# Designing a minibinder for a bacterial rhodanese domain

The target is a rhodanese domain-containing protein from bacteria.

Target sequence: MRSILDAKTPVAVVDARTAQYDDGKRISGAISLPADSSTEAIEKALPDKNQLVVTYCSNLKCPASKILSEKLIEMGYKNVLKYPDGLEGWLQAGQPAAEASKPM

Starting minibinder: SEEEVLDLIKELKKYLKHPEVAEEFRELFRKAVREAKKKGVSVEEVMENFHTYLYYTVEVMKSGGEPNNEPGMAKNLANYLEKRFGLKLS

Structure prediction before any mutation:
Amino acid sequence: MRSILDAKTPVAVVDARTAQYDDGKRISGAISLPADSSTEAIEKALPDKNQLVVTYCSNLKCPASKILSEKLIEMGYKNVLKYPDGLEGWLQAGQPAAEASKPM
Amino acid sequence: SEEEVLDLIKELKKYLKHPEVAEEFRELFRKAVREAKKKGVSVEEVMENFHTYLYYTVEVMKSGGEPNNEPGMAKNLANYLEKRFGLKLS
Repeated sequence: MRSILDAKTPVAVVDARTAQYDDGKRISGAISLPADSSTEAIEKALPDKNQLVVTYCSNLKCPASKILSEKLIEMGYKNVLKYPDGLEGWLQAGQPAAEASKPM
Repeated sequence: SEEEVLDLIKELKKYLKHPEVAEEFRELFRKAVREAKKKGVSVEEVMENFHTYLYYTVEVMKSGGEPNNEPGMAKNLANYLEKRFGLKLS
């Protein structure tokens, strides 16, 4: 299994939910990067600004992924996609999920 | 495989507002494979990177997600691959 923290993958999938809303279930391969993370924490988690960053949170109504994606763009990340359906949509599409990795 | 990458580019084209980006990905893929062979870098690993990048892009765009810079998507992948593998793709 390839670790996203290895920085050898072209895609980082990041769960923008804050800790109190994070139940530990994630899109497979995703890491936690809460929308209220500092710029220092973001740069540590995502050291390559040319990587594709996919942000998500719980569902269409959750604002955290939009907040994080806008912050990433402001910070100079070149390739950001917000996944609007979130974890619920991913699961409803039958896509793989896993228990959370604790990257920090 | 090469066929899987080309199939993903074909699938991606269905969701692009800028359809020329699909051909840019095809041209980039051909060049990346050529340069990987030339430099002795694993072609299989380069193809895996293409597959992963395109897979997530297709899945997100299929669900209605929009990229922040669709016209520059292939260039963004090229920049990543240049840094990751030391390839010259521009």

All structures and effects described here come from computed predictions, not measurements, and may not reflect real binding.

## G65F and E66L

Are G65F and E66L tolerated without loss of affinity?

Prediction: No, much affinity is lost, and the starting design remains the reference.

In a binder loop, Phe65 rests against target Lys82 and Pro84, which glycine only grazed. Leu66 brushes target Leu81 but loses glutamate's slight contact with Val80 and Lys82. Binder Thr57 also leaves target Leu81. The loop may need glycine's flexibility, though either mutation could be responsible.

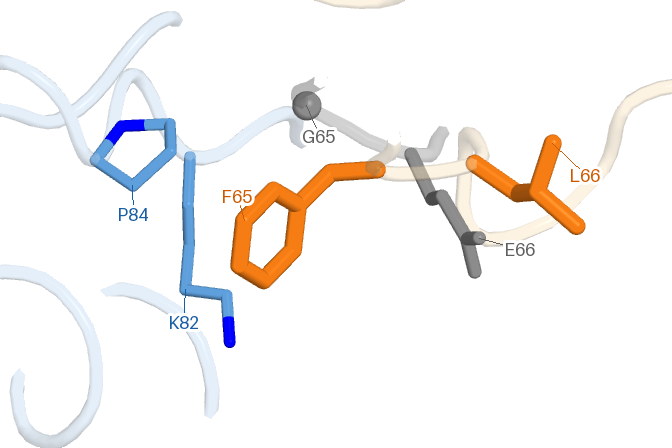
G65F and E66L near target Lys82 and Pro84, with old side chains gray, new ones orange and target residues blue. Each close-up shows one of several predicted models, with close polar atoms joined by dashes; the discussion ignores those that don't recur across predictions.

## V60F and Y80R

What do V60F and Y80R do to the interaction with the target?

Prediction: They loosen it greatly, so the reference stays.

In the reference, Val60 on the binder's third helix sits against target Val54, Leu81 and Tyr83. Tyr80, on the fourth helix, lies on target Thr9, Pro10, Asp48 and Gln51 and hydrogen-bonds to the backbone of Lys8 and Thr9. This candidate cannot be placed reliably, so crowding by phenylalanine and loss of the tyrosine ring are only possible causes.

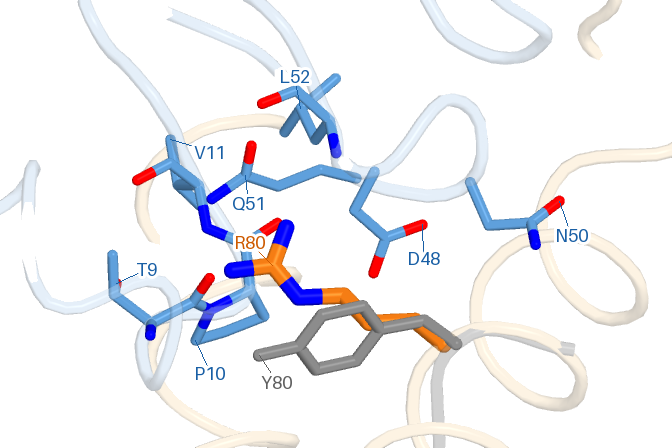
Y80R, laid onto the reference pose, near target Thr9, Pro10, Asp48 and Gln51.

## G64I and Y80G

What do G64I and Y80G do to the binder's affinity?

Prediction: They lower it, and neither is kept.

Binder loop residue 64 just skims target Pro84 as either glycine or isoleucine. Gly80 gives up all of tyrosine's packing and hydrogen bonds, and merely grazes target Asn50. Binder Arg84 picks up target Pro10, but that probably cannot replace a whole aromatic ring.

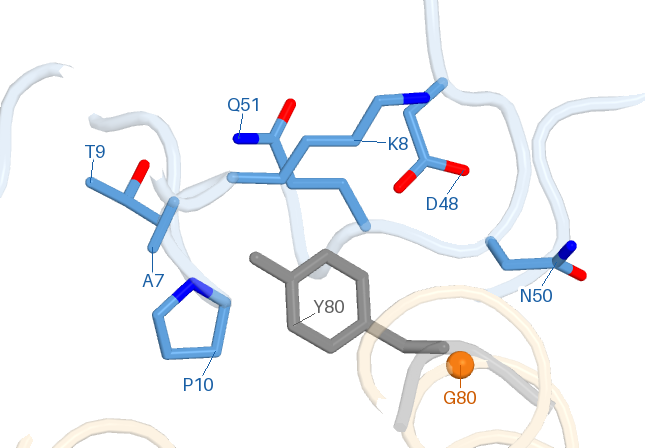
Y80G beside target Lys8, Thr9, Pro10, Asp48 and Gln51.

## E48K and Y56N

In short, what is the expected effect of E48K and Y56N on binding?

Prediction: They are expected to diminish it, leaving the reference in place.

Both lie on the binder's third helix, where residue 48 makes no lasting target contact before or after. Tyr56 covers target Val11, Val13 and Trp90, whereas the small, polar Asn56 reaches only Val11. Binder Tyr55 and Glu59 also lose their hydrogen bonds to target Gln95. Uncovering this hydrophobic patch is the likelier cost.

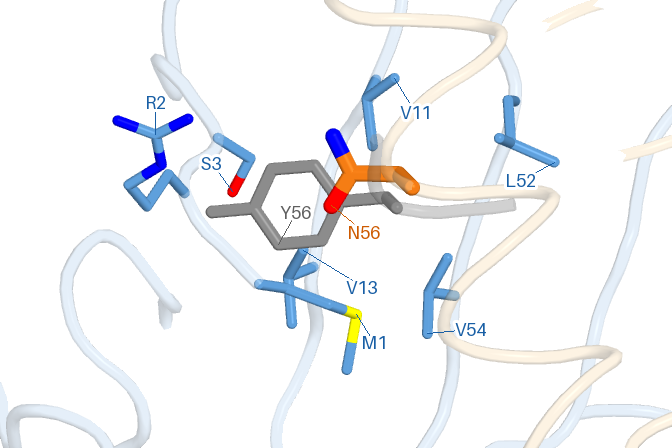
Y56N near target Val11, Val13, Leu52 and Val54.

## Y80F and K83N

What is the expected affinity change with Y80F and K83N?

Prediction: None to speak of, and the reference is unchanged.

Lacking a hydroxyl, binder Phe80 loses the hydrogen bonds to the target backbone, along with the Gln51 contact, but still lies on Thr9, Pro10 and Asp48. Binder residue 83 trades a faint touch on target Asp48 for one on Asn50. The ring at position 80 seems to matter more than its hydroxyl.

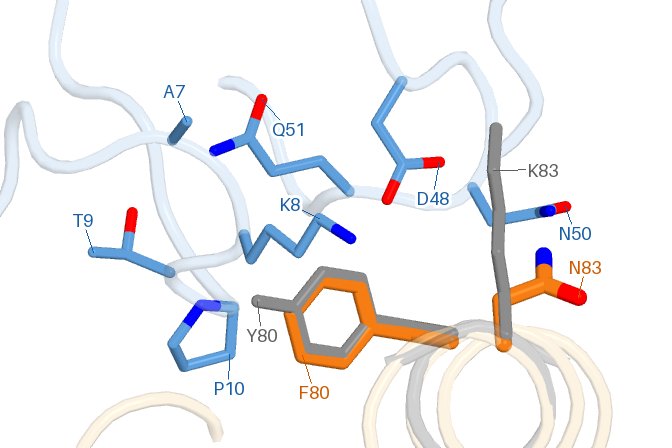
Y80F and K83N beside target Thr9, Pro10, Asp48 and Asn50.

## G65I and R84K

Do G65I and R84K affect how the binder binds?

Prediction: They seem to: binding weakens sharply, and both are dropped.

The model finds no dependable binding arrangement. In the reference, Gly65 grazes target Lys82 and Pro84, while Arg84, on the fourth helix, leans on target Lys8 and hydrogen-bonds to its backbone. Both bulky replacements for Gly65 have fared badly, hinting at a loop that needs glycine, but neither comes alone.

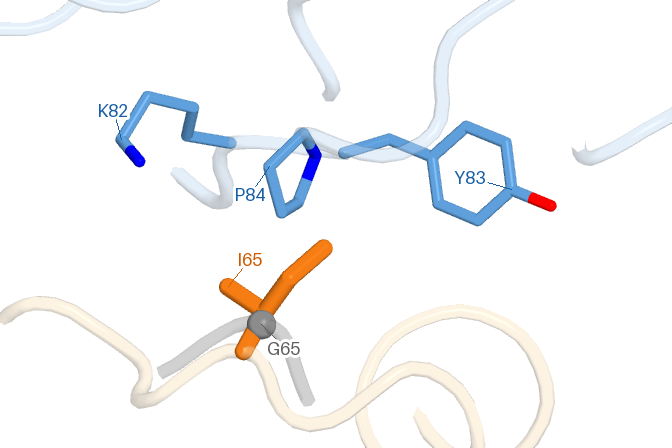
G65I near target Lys82, Tyr83 and Pro84.

## Y53L and P67F

Can the binder take Y53L and P67F without losing affinity?

Prediction: No, affinity falls, so the reference stands.

On the third helix, Leu53 keeps tyrosine's packing on target Pro10 and Leu52 and adds Val11, but cannot hydrogen-bond to Asn79. In the binder loop, Phe67 extends proline's contact with target Leu81 to Leu52, Asn79 and Val80. Binder Val60 loses target Val54. The missing hydrogen bond, or the loss of proline's rigidity, may outweigh the extra packing.

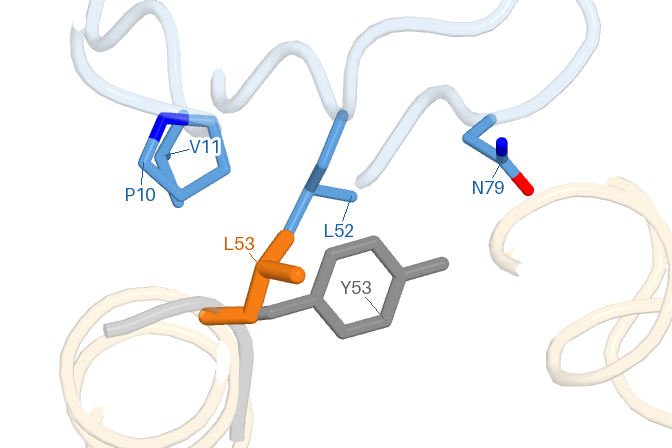
Y53L with target Pro10, Val11, Leu52 and Asn79.

## V60W and N76T

What happens to the interaction with V60W and N76T?

Prediction: It loosens a great deal, and neither mutation is carried forward.

Binder Trp60 adds target Val13 and Trp90 to valine's contacts, yet binder Thr52 and Thr57 lose target Val11 and Leu81, as though the large ring props the helix away. On the fourth helix, Thr76 touches target Asn50 and Asn79 but forfeits asparagine's packing on Lys78 and its hydrogen bond to that residue's backbone.

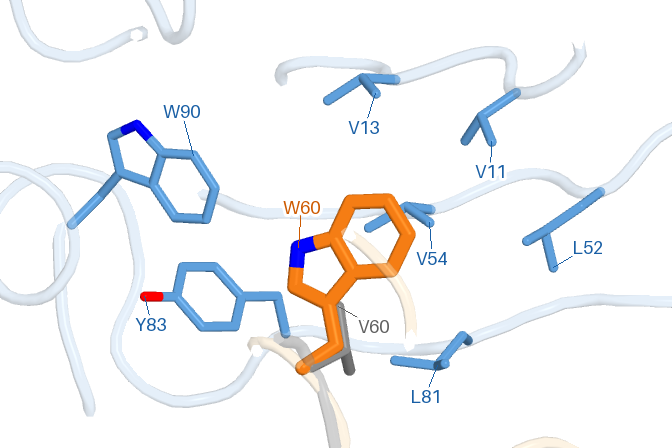
V60W among target Val13, Val54, Leu81, Tyr83 and Trp90.

## N49Q and K83H

How do N49Q and K83H change the binder's affinity?

Prediction: Not meaningfully; affinity holds steady and the reference is retained.

Gln49, on the third helix, rests on target Pro10 as asparagine did, and binder His83 grazes target Asp48 as lysine did. Both positions seem to accept similar polar side chains.

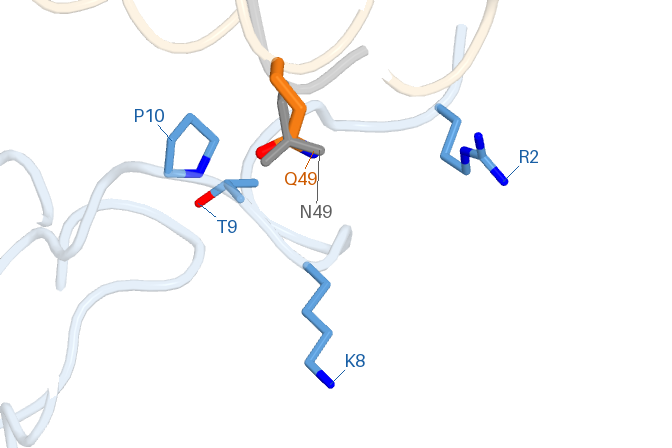
N49Q near target Lys8, Thr9 and Pro10.

## N49F and T52W

Briefly, what effect should N49F and T52W have on binding?

Prediction: They are expected to diminish it greatly, and are set aside.

Binder Phe49 still meets target Pro10, but Trp52, a helical turn away, abandons threonine's place on target Pro10 and Val11 for Ile4. Binder Tyr53 loses its hydrogen bond to target Asn79, and binder Thr57 and Tyr80 lose target Leu81 and Thr9. This much bulk probably keeps the helix from seating closely.

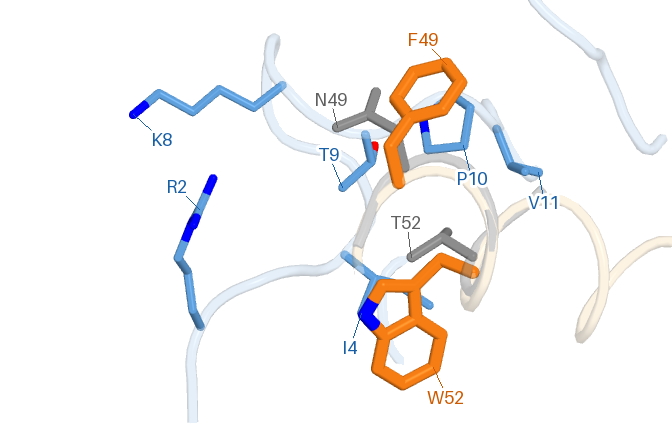
T52W and N49F near target Ile4, Pro10 and Val11.

## E23K and Y80W

What affinity change is expected from E23K and Y80W?

Prediction: An increase, and this candidate becomes the reference.

Binder residue 23, on the second helix, stays clear of the target. Trp80 gives up tyrosine's hydrogen bonds to the target backbone, but covers target Thr9, Pro10, Asp48 and Gln51 and now packs on Lys8 too. A broader ring plausibly suits these loops, although the charge reversal at 23 may contribute.

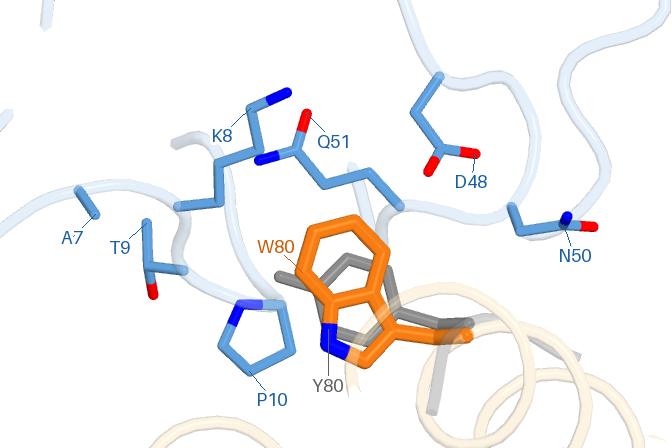
Y80W beside target Lys8, Thr9, Pro10, Asp48 and Gln51.

## F25L and H51Y

Do F25L and H51Y make a difference to binding?

Prediction: They seem to: binding weakens greatly, and the reference stays.

Neither binder position, on the second and third helices, holds a steady target contact before or after, and binder Arg84 even regains its hydrogen bond to the backbone of target Lys8. The contacts do not explain this result; Phe25 may support the binder's own fold.

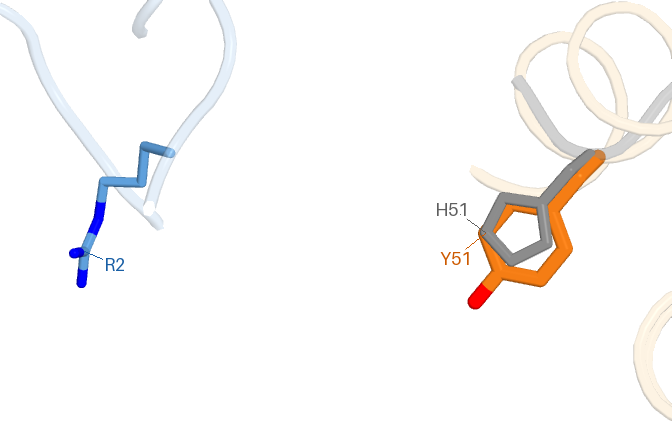
H51Y with target Arg2.

## H51Y and L77F

Are H51Y and L77F tolerated with no loss of affinity?

Prediction: No, affinity is lost, and this pair is discarded.

Binder Tyr51 again stays off the target. On the fourth helix, Phe77 reaches target Pro10, which leucine did not. Meanwhile binder Thr52, Asn76 and Trp80 lose target Val11, Asn79 and Asp48, respectively, though Trp80 gains Asn50. The new ring may be displacing its neighbours.

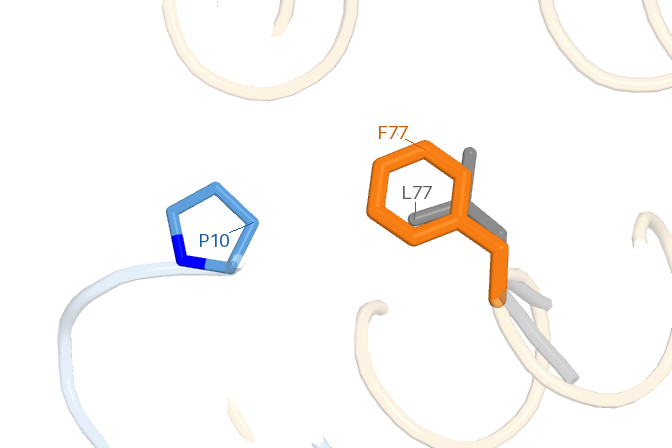
L77F with target Pro10.

## H51Y and V60A

What do H51Y and V60A do to the interaction?

Prediction: They tighten it, and both enter the new reference.

Here binder Tyr51 reaches target Met1 and Arg2, where histidine had no steady partner. Ala60 keeps only target Leu81, letting go of Val54 and Tyr83. However, binder Tyr53 gains target Val11, Met61 gains Leu81, and Ser63 hydrogen-bonds to the backbone of target Asp85. A smaller residue 60 may let the helix settle closer. H51Y also appears in two weaker candidates, which points toward alanine without isolating it.

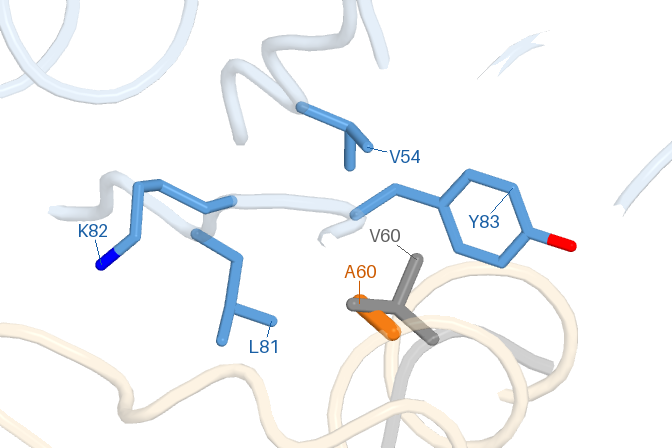
V60A near target Val54, Leu81, Lys82 and Tyr83.

## E48I and A60Y

What do E48I and A60Y do to affinity for the target?

Prediction: They lower it steeply, so the reference keeps Glu48 and Ala60.

Binder residue 48 only brushes target Met1 either way. Tyr60 spreads from target Leu81 over Lys82, Tyr83 and Pro84, and hydrogen-bonds to the Lys82 backbone. But binder Thr57 and Met61 lose target Leu81, and Ser63 loses its bond to Asp85. As with tryptophan, a large ring here seems to gain contacts at its neighbours' expense.

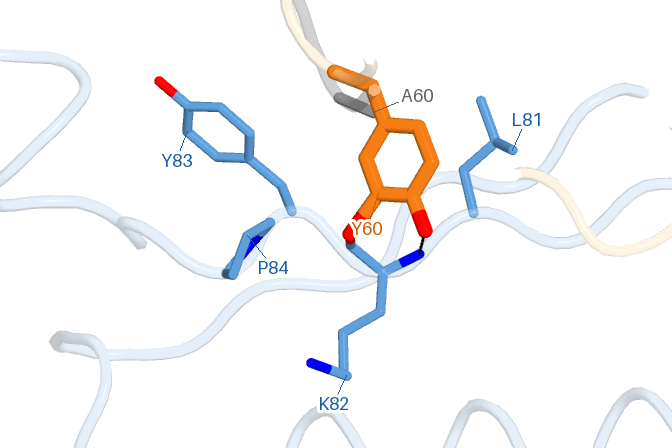
A60Y against target Leu81, Lys82, Tyr83 and Pro84.

## S1P and S42D

How are S1P and S42D expected to affect binding?

Prediction: They are expected to enhance it, and this candidate becomes the reference.

At the binder's N-terminus, Pro1 loses serine's faint touch on target Met1. Binder loop residue 42 has no steady target contact in either form, and binder Tyr53 loses target Val11. The contacts do not account for the gain; the mutations might steady the binder's own structure.

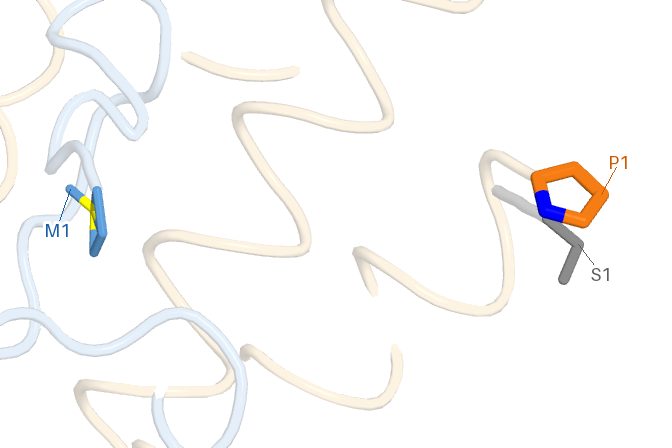
S1P with target Met1.

## G64R and R84Y

Which way is affinity expected to move with G64R and R84Y?

Prediction: It decreases, and the reference stands.

Binder Arg64 skims target Pro84 much as glycine did. Tyr84 packs on target Lys8, which arginine by now only grazes, and hydrogen-bonds to target Asp48. Binder Trp80 loses its own hydrogen bond to Asp48 and its contact with Asn50, while binder Asn76 loses its bond to the target Lys78 backbone. Despite added packing along the third helix, Tyr84 may be competing with Trp80; replacing the loop glycine could also cost.

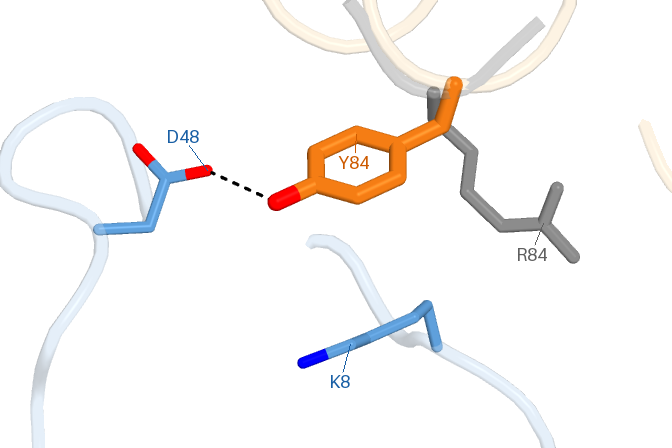
R84Y with target Lys8 and Asp48.

## The resulting design

The best design carries S1P, E23K, S42D, H51Y, V60A and Y80W. It is predicted to bind far better than the starting design, with a confidently modelled interface.

Final sequence: PEEEVLDLIKELKKYLKHPEVAKEFRELFRKAVREAKKKGVDVEEVMENFYTYLYYTVEAMKSGGEPNNEPGMAKNLANWLEKRFGLKLS

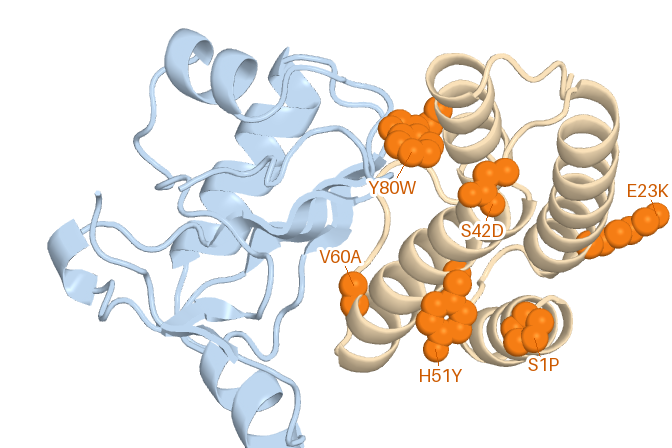
The whole final complex, with the target pale blue, the binder pale orange and side chains that differ from the start as orange spheres.

## What this target wants

The predictions favor a third helix lying close against the target's hydrophobic strands. That means a compact Thr52 on target Val11, an aromatic Tyr56 over Val11 and Val13, and a small residue at binder position 60, letting Thr57, Ala60 and Met61 gather around target Leu81. Binder Tyr53 packs on target Pro10 and Leu52 while hydrogen-bonding to Asn79.

On the fourth helix, they favor an aromatic ring at position 80 over target Lys8, Thr9 and Pro10, with tryptophan in the best design. Polar binder residues complete the modelled interface: Tyr55 and Glu59 bond to target Gln95, Ser63 to Asp85, Asn68 to the backbone of Lys78 and Val80, and Asn76 to that of Lys78. Binder positions 49 and 83 accept modest polar swaps.

The predictions disfavor large rings at binder positions 52, 60, 67 and 77, bulky replacements for Gly64 and Gly65, and loss of the rings at 25, 53, 56 or 80. Because every mutation comes with a partner, these are inferences. Throughout, a side chain's new contacts are best weighed against those its neighbours lose.